Mutating a minibinder against a CinA C-terminal domain

The target, a CinA C-terminal domain-containing protein from Alkalibacterium sp. 20: MEKELTITAAESLTGGAFISLISSDTSAGSVLEGGIVTYSSDKKYKVLKVTRETINKFGVVSPECAIEMAEKSRKMFDADIGVGLTGVAGPSSLENQSPGTVWIGLSYKDEKPFAKHFYFGCERNENKRLAVLNAHELVRRMLLDKPINNQVYFEENR

The starting binder, a 66-residue minibinder: MKSEKELIKEIIEKFKKSKNKGIIELEIEDDDGEKVILKISKPNGKFTDEDLKKFFKLAIEIYKLL

A model of the two together, with the target as the first chain:
């Protein structure tokens, strides 16, 4: 009996672009269930159920928030994989984090969730684009059991 | 703020527009104008009635929280 993995995302800085990328990608073995975009900390709390403790203690630009976004998205859509995308696109800083600071959280079935830090250091729209591309590669690496490492997978083209 | 009836109508309209794209997107707005965006997706654009019921239920739940 063949099973396909279902994937969902909770996005902030990327505005839904990750969900759109995955929905157009027919080559993966994953089936996108959907996703949700929340911008403010209030909506992350009210709608996604990211805890007040996480927001107050660590902020929304944090591994803790990215992990909760991933877990809560996975449960909301009853999916196998949840992805949390939070960070600072710019040009302004947020929570004393510079533009291009991004945390991507992954939640996969009953496995321990994790988050990976990225720093892109680019213009606002490029930071958003790179966040999406690197999140997609992170999911691919997780599913193929490839090394995660400290690296940025995709960088700005010149 | 949108009523349940207005949300149902919007979902139906979004479905008609999204059939060939494989995504349905709904913006749900609070009293201050802040939007939460909800999306559902199928790779080949083949939404079942069950997919739509799930999306509708979730949209209504979000609306009530705002």
């Amino acid at each position: 009996m063949e099973k396909e993995l279902t994937i969902t995302a909770a996005e902030s800085l990327t505005g839904g672009a990750f969900i759109s990328l995955i929905s157009s990608d027919t080559s993966a073995g994953s089936v996108l269930e959907g996703g949700i975009v929340t911008y403010s900390s209030d909506k992350k709390y009210k709608v996604l159920k990211v805890t007040r403790e996480t927001i107050n203690k660590f902020g929304v630009v944090s591994p803790e928030c990215a992990i909760e976004m991933a877990e809560k998205s996975r449960k909301m859509f009853d999916a196998d994989i949840g992805v949390g995308l939070t960070g600072v696109a710019g040009p302004s800083s947020l929570e004393n984090q510079s533009p291009g600071t991004v945390w991507i959280g992954l939640s996969y079935k009953d496995e321990k969730p994790f988050a990976k830090h990225f720093y892109f250091g680019c213009e606002r729209n490029e930071n958003k684009r790179l966040a999406v591309l690197n999140a997609h590669e992170l999911v691919r690496r997780m599913l193929l059991d490839k090394p995660i490492n400290n690296q940025v997978y995709f960088e700005e083209n010149r | 703020m949108k009523s349940e009836k207005e949300l149902i109508k919007e979902i139906i309209e979004k479905f008609k527009k999204s059939k060939n794209k494989g995504i349905i997107e709904l913006e749900i707005e609070d009293d201050d104008g802040e939007k939460v965006i909800l999306k559902i997706s199928k790779p080949n654009g083949k939404f079942t009635d069950e997919d739509l019921k799930k999306f509708f239920k979730l949209a209504i739940e979000i609306y009530k929280l705002l």

The binder's second strand pairs with a target strand, making backbone hydrogen bonds at the target's Gly35 and Val37. Binder Val36, Leu38, Leu58 and Ile62 lie against a nonpolar patch that includes the target's Ile36, Val47, Met76 and Phe77. Nearby, binder Asp30 and Glu34 form salt bridges with the target's Lys43.

All structures and binding outcomes here are computational estimates, and none has been measured. Each variant mutates the baseline, the best binder so far, and is compared with it.

1. Q: Are Lys35Gln and Ile40Arg together predicted to weaken the interaction with the target? A: No, the modelled interaction is essentially unaffected, and the baseline stays. Both positions are on the binder's second strand. Gln35, like the lysine, only grazes the target's Val37 and Tyr39. Arg40 turns a faint contact into a salt bridge and a hydrogen bond with the target's Glu33, but binder Ser41 and Pro43 lose their packing, which may offset the gain.

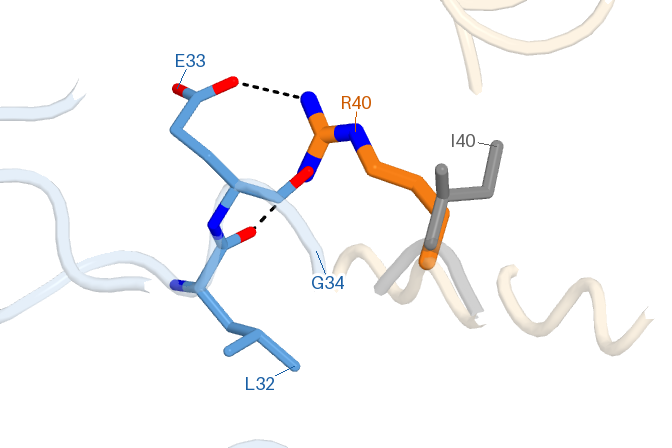
Ile40Arg beside the target's Leu32, Glu33 and Gly34, with the old side chain gray, the new one orange and target residues blue. Throughout, dashed lines are the polar contacts of just the one model drawn; the description keeps to bonds found in a majority of the models.

2. Q: Is Ser41Thr expected to make the binder stickier? A: No, it comes out about equally sticky and is not kept. Threonine retains serine's hydroxyl and adds a methyl group, which suits a strand. It still rests on the target's Leu32 and adds hydrogen bonds to the backbone of Leu32 and Glu33, without an evident benefit.

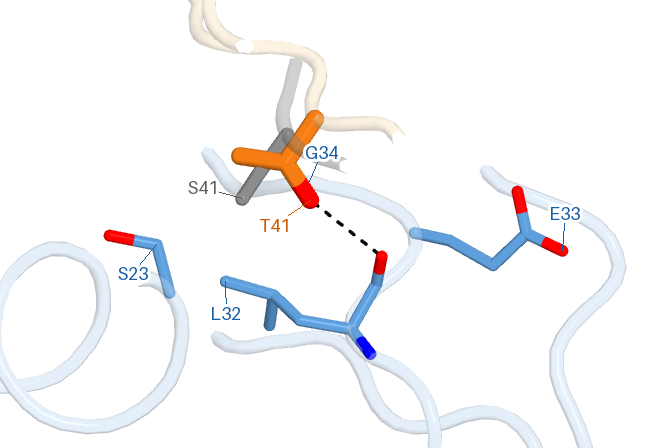
Ser41Thr with the target's Ser23, Leu32, Glu33 and Gly34.

3. Q: How does the Ile37Gln and Leu65Trp variant rank in predicted binding? A: Below the baseline, so it is dropped. Gln37 preserves the backbone pairing and packing with the target's Val37. On the binder's second helix, Trp65 presses on the target's Val47 and Lys49, which leucine hardly reaches, while binder Val36 loses the target's Ile36. Either the bulky ring or the loss of a strand-favoring isoleucine could be responsible.

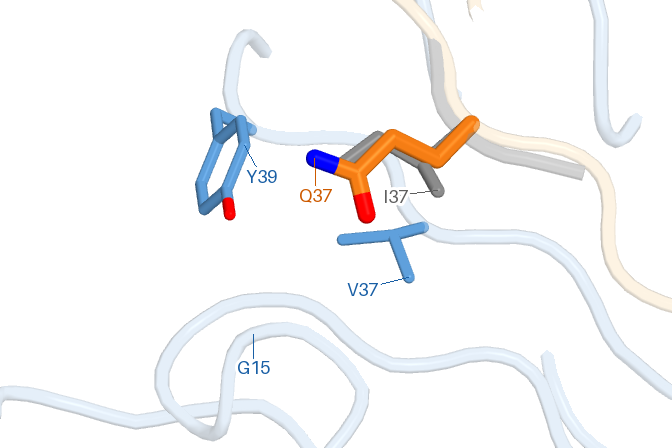
Ile37Gln with the target's Gly15, Val37 and Tyr39.

4. Q: Is the computed effect of Leu38Asp with Lys39Arg on affinity enhancing, neutral or detrimental? A: Strongly detrimental, and the pair is discarded. The model cannot place this binder reliably. In the baseline, Leu38 packs against the target's Phe77, and Lys39 lies on the target's Ile19 and hydrogen-bonds to Gly16, Ser20 and Gly35. A charge on the nonpolar patch is a plausible cause, though arginine may also fit lysine's site poorly.

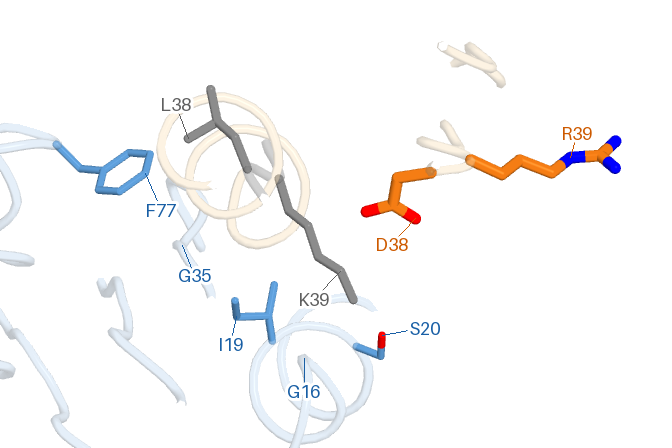
Leu38Asp and Lys39Arg, laid onto the earlier design's pose, with the target's Gly16, Ile19, Ser20, Gly35 and Phe77.

5. Q: Could you say whether Ile40Phe is a favorable change in the model? A: It is neutral, and the baseline stands. Isoleucine only brushes the target's Glu33 and Gly34, whereas the longer phenylalanine reaches the target's Phe77. Aromatic rings often pack well together, but this contact alone makes no clear difference.

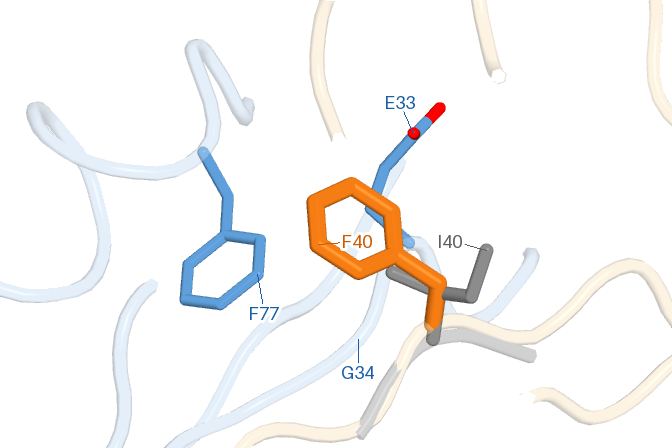
Ile40Phe with the target's Glu33, Gly34 and Phe77.

6. Q: Does Ile40Arg by itself weaken the predicted interaction? A: No, it leaves it much the same and is not adopted. Arginine again forms a salt bridge with the target's Glu33 and a hydrogen bond to its backbone. No packing is lost elsewhere this time, so the charge pair seems worth little, perhaps because water competes for both partners.

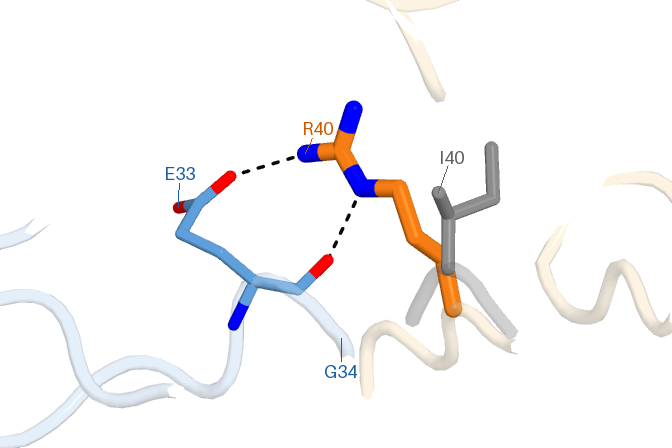
Ile40Arg with the target's Glu33 and Gly34.

7. Q: Do Asp30Gln and Leu38Phe make the modelled binder stickier? A: No, less sticky, so neither is kept. On the binder's first strand, Gln30 still touches the target's Lys43 but has no charge for the salt bridge. Phe38 meets the target's Phe77 as leucine does, while binder Val36 loses the target's Thr38 and Val47. The lost charge and crowding by the larger ring are both possible causes.

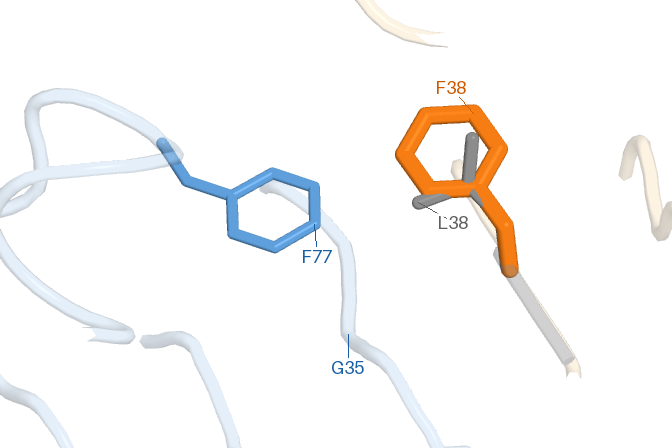
Leu38Phe with the target's Gly35 and Phe77.

8. Q: Where does the variant with Glu34Asp and Leu65Asn rank in computed binding? A: Above the baseline, which it replaces. The shorter Asp34, on the second strand, keeps a hydrogen bond to the target's Ser40 and the salt bridge with Lys43, though it loses Ser40's backbone and sits near the like-charged Asp42. Asn65, like leucine, scarcely meets the target, and binder Lys35 now packs on the target's Tyr39. These contacts do not clearly explain the gain or credit either mutation.

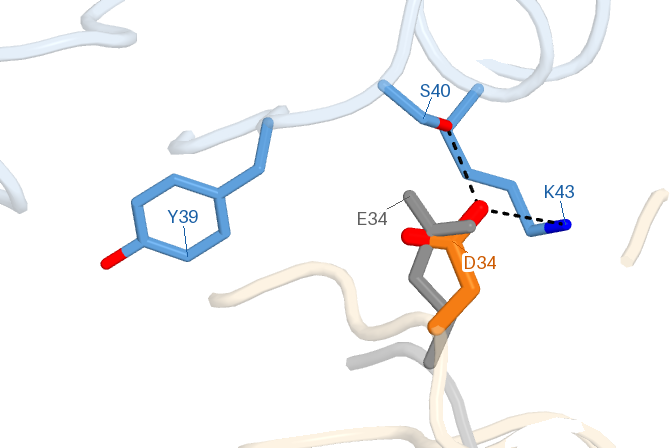
Glu34Asp with the target's Tyr39, Ser40 and Lys43.

9. Q: How is the predicted effect of Lys35Pro on affinity best classified? A: As detrimental, so Lys35 stays. Proline still lies against the target's Tyr39, but the salt bridge to the target's Lys43 passes from binder Asp34 to Asp32. Proline lacks a backbone NH and restricts the chain's angles, so it probably distorts the pairing strand.

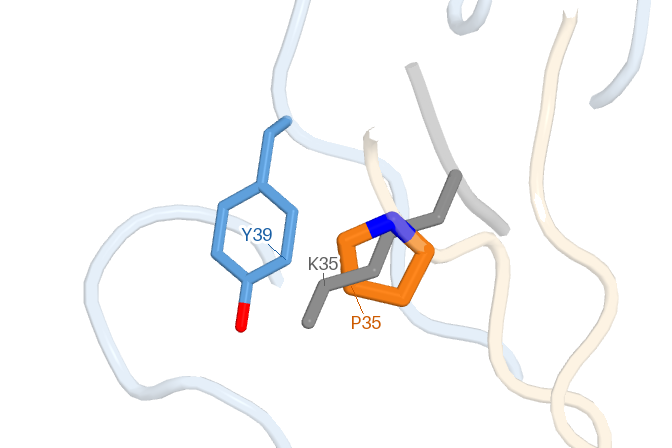
Lys35Pro with the target's Tyr39.

10. Q: Do Val36Ser, Leu38Gln and Ile62Leu add up to a favorable change in predicted binding? A: No, a highly unfavorable one, and all are dropped. No dependable model of the complex emerges. In the baseline, Val36 nestles among the target's Ile36, Thr38, Lys43 and Val47, Leu38 covers Phe77, and Ile62 reaches Val47 from the second helix. Making both strand positions polar likely spoils this hydrophobic cluster, although the share of Ile62Leu is unknown.

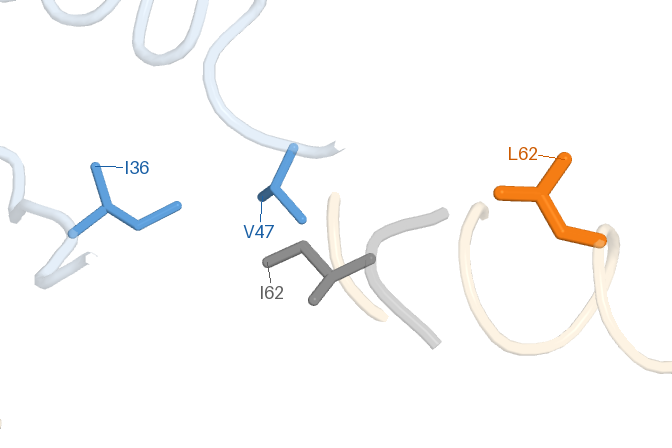
Ile62Leu, laid onto the earlier design's pose, with the target's Ile36 and Val47.

11. Q: Are Ile40Thr and Ile62Lys expected to weaken the interaction? A: Yes, greatly, and the baseline holds. Thr40 loses isoleucine's light touch on the target's Phe77. Lys62 reaches the target's Met76 and hydrogen-bonds to the backbone of Val47, but brings a charge into nonpolar surroundings. Binder Leu38 slips off the target's Phe77, and binder Ser41 loses the target's Leu32 and Glu33, suggesting that one or both mutations unseat the strand.

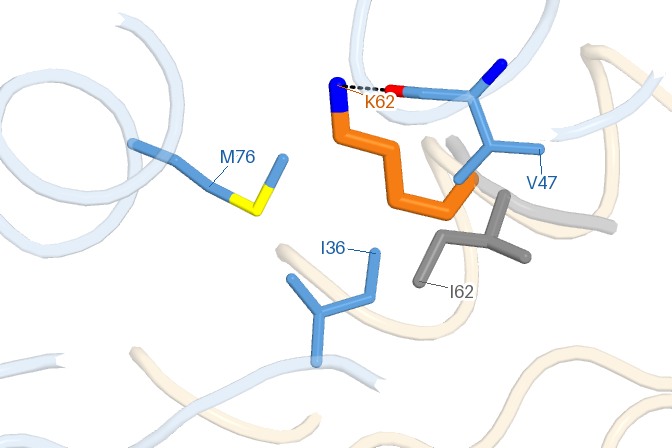
Ile62Lys with the target's Ile36, Val47 and Met76.

12. Q: Does Leu66Met make the binder stickier in the model? A: Yes, stickier, and this becomes the baseline. The binder's last residue still packs on the target's Lys43 and now adds a backbone hydrogen bond to it. Flexible, unbranched methionine may let the chain end settle better. The gain comes even though binder Asp34 loses its salt bridge to that lysine.

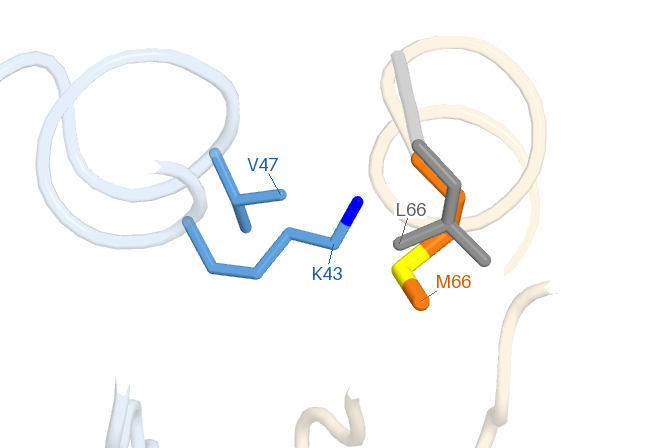
Leu66Met with the target's Lys43 and Val47.

13. Q: How does Pro43Ala rank for predicted binding? A: Level with the baseline, which is unchanged. In the loop after the second strand, proline only skims the target's Ser23, whereas alanine rests against the target's Gly29. Removing the ring frees the backbone, but the small new contact seems insufficient by itself.

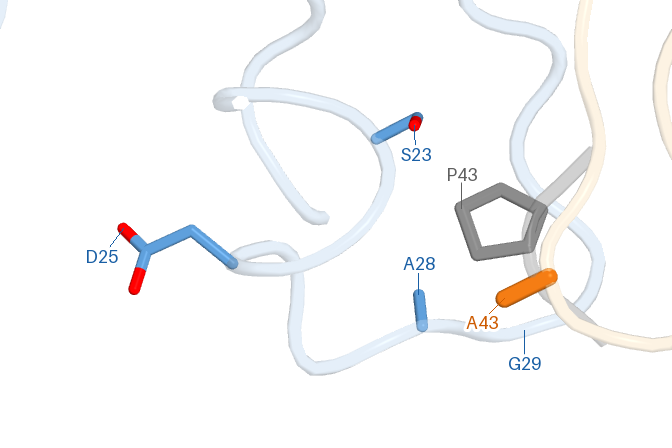
Pro43Ala with the target's Ser23, Asp25, Ala28 and Gly29.

14. Q: On the present baseline, is the modelled effect of Ser41Thr enhancing, neutral or detrimental? A: Neutral, so serine remains. The backbone hydrogen bond to the target's Glu33 is present with either residue. Threonine adds packing on the target's Ser23, and binder Asn65 meets the target's Val47, but these additions appear too minor to matter.

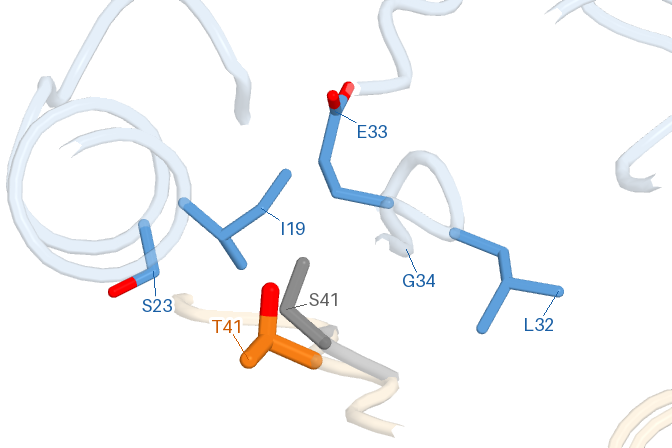
Ser41Thr with the target's Ile19, Ser23, Leu32, Glu33 and Gly34.

15. Q: Is combining Ile40Phe, Ser41Thr and Pro43Ala predicted to be favorable for binding? A: Yes, and all three enter the baseline. Phe40 packs on the target's Leu32, Gly34 and Phe77, and Thr41 on its Ser23. Ala43, with the NH that proline lacks, makes a backbone hydrogen bond to the target's Gly29, as does binder Asn44, while binder Lys42 settles on the target's Ser30 and Val31. Each mutation is neutral alone (Ile40Phe on the starting binder), so they appear to cooperate in seating the loop.

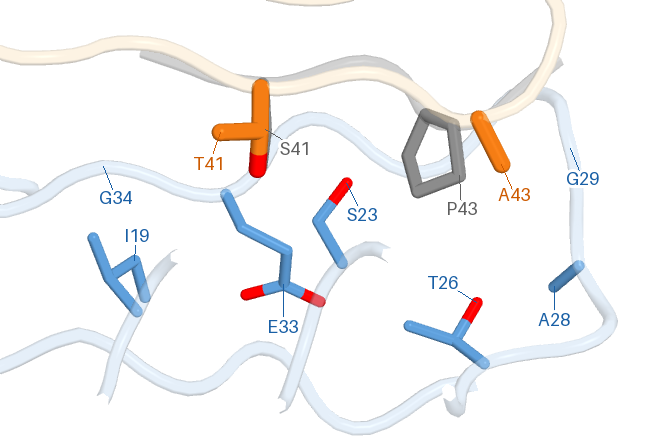
Ser41Thr and Pro43Ala with the target's Ile19, Ser23, Gly29, Glu33 and Gly34.

16. Q: Do Ile37Val, Phe40Ala and Asp51Glu weaken the computed interaction? A: Yes, severely, and none is retained. The new valine keeps isoleucine's contacts with the target's Val37. Ala40 gives up the ring's packing on the target's Leu32, Gly34 and Phe77, and Glu51, on the second helix, largely loses Leu32. Binder Ala43 also leaves the target's Gly29. The missing ring is the likeliest cause, but it is not tested alone.

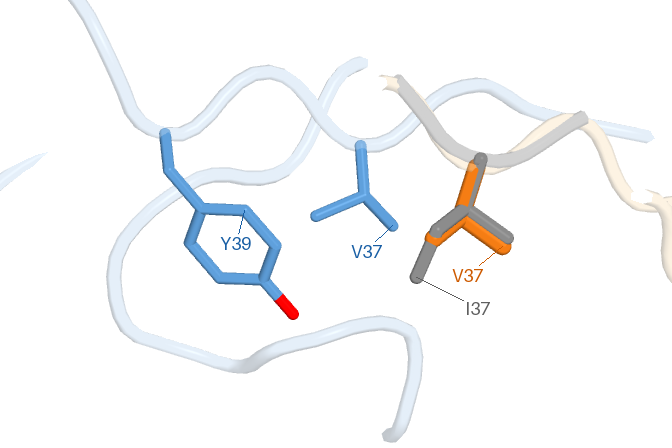
Ile37Val with the target's Val37 and Tyr39.

17. Q: Is the binder predicted to be stickier with Asp34Asn and Asn44Ser? A: No, far less sticky, and the baseline is kept. Its position on the target becomes too uncertain to read new contacts. In the baseline, Asp34 hydrogen-bonds to the target's Ser40 and lies against Lys43, while Asn44 hydrogen-bonds to the target's Gly29. Removing the charge and shortening the loop side chain may loosen opposite ends of the pairing strand, though either could dominate.

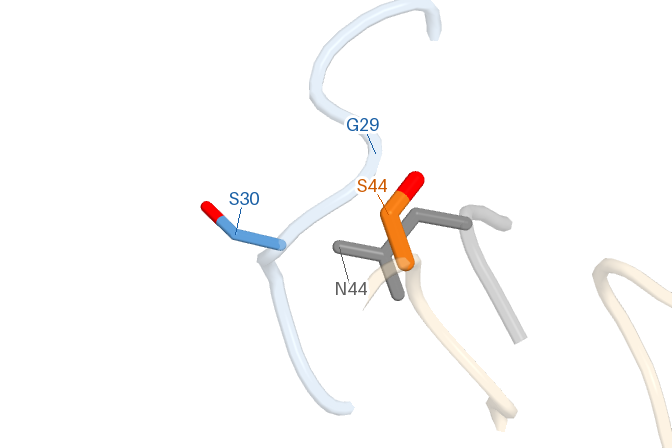
Asn44Ser, laid onto the earlier design's pose, with the target's Gly29 and Ser30.

18. Q: Where does Ile62Glu rank in modelled binding? A: Below the baseline, so isoleucine stays. Glutamate still touches the target's Val47 but loses Ile36, and binder Leu38 shifts from the target's Phe77 to Ile36. The same shift occurs in the Lys62 variant, suggesting that a charge of either sign disturbs this nonpolar cluster.

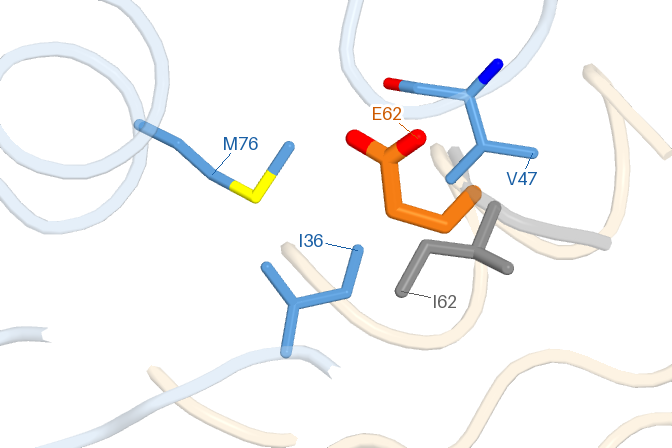
Ile62Glu with the target's Ile36, Val47 and Met76.

The best design overall is variant 15, which carries Glu34Asp, Ile40Phe, Ser41Thr, Pro43Ala, Leu65Asn and Leu66Met. Its predicted binding ranks far above the starting binder's, and its interface is modelled with confidence.

Its sequence: MKSEKELIKEIIEKFKKSKNKGIIELEIEDDDGDKVILKFTKANGKFTDEDLKKFFKLAIEIYKNM

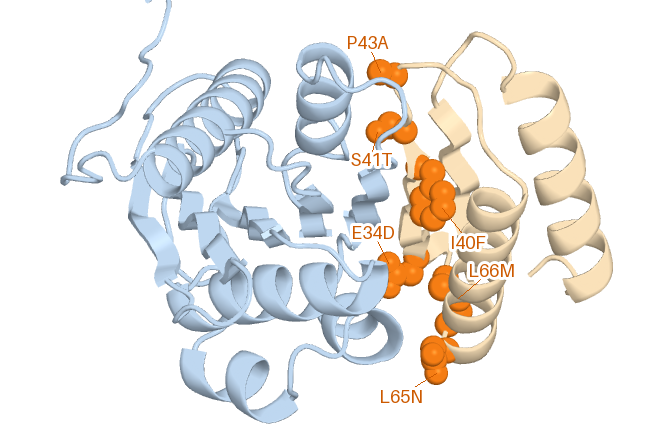
The final complex, with the target pale blue, the binder pale orange and side chains that differ from the start as orange spheres.

For this target, the predictions favor a binder strand that pairs with the target's Glu33, Gly35 and Val37, backed by nonpolar side chains. Binder Val36, Leu38, Leu58 and Ile62 cover the target's Ile36, Val47 and Phe77, while binder Lys39 reaches across to the target's Gly16, Ile19 and Ser20. At one end, the models favor Phe40, Thr41 and Ala43 as a set, with Asn44 retained, bringing the binder's loop onto the target from Gly29 to Leu32. At the other, they favor a flexible Met66 and acidic residues at binder positions 30 and 34 around the target's Lys43, with a small, polar Asn65 accompanying Asp34.

The predictions argue against proline at binder position 35 and a charge at 62. On the less certain evidence of combined mutations, they also disfavor polar residues at 36 and 38, small ones at 40, and removing the acids at 30 and 34. An added salt bridge to the target's Glu33 brings no predicted gain.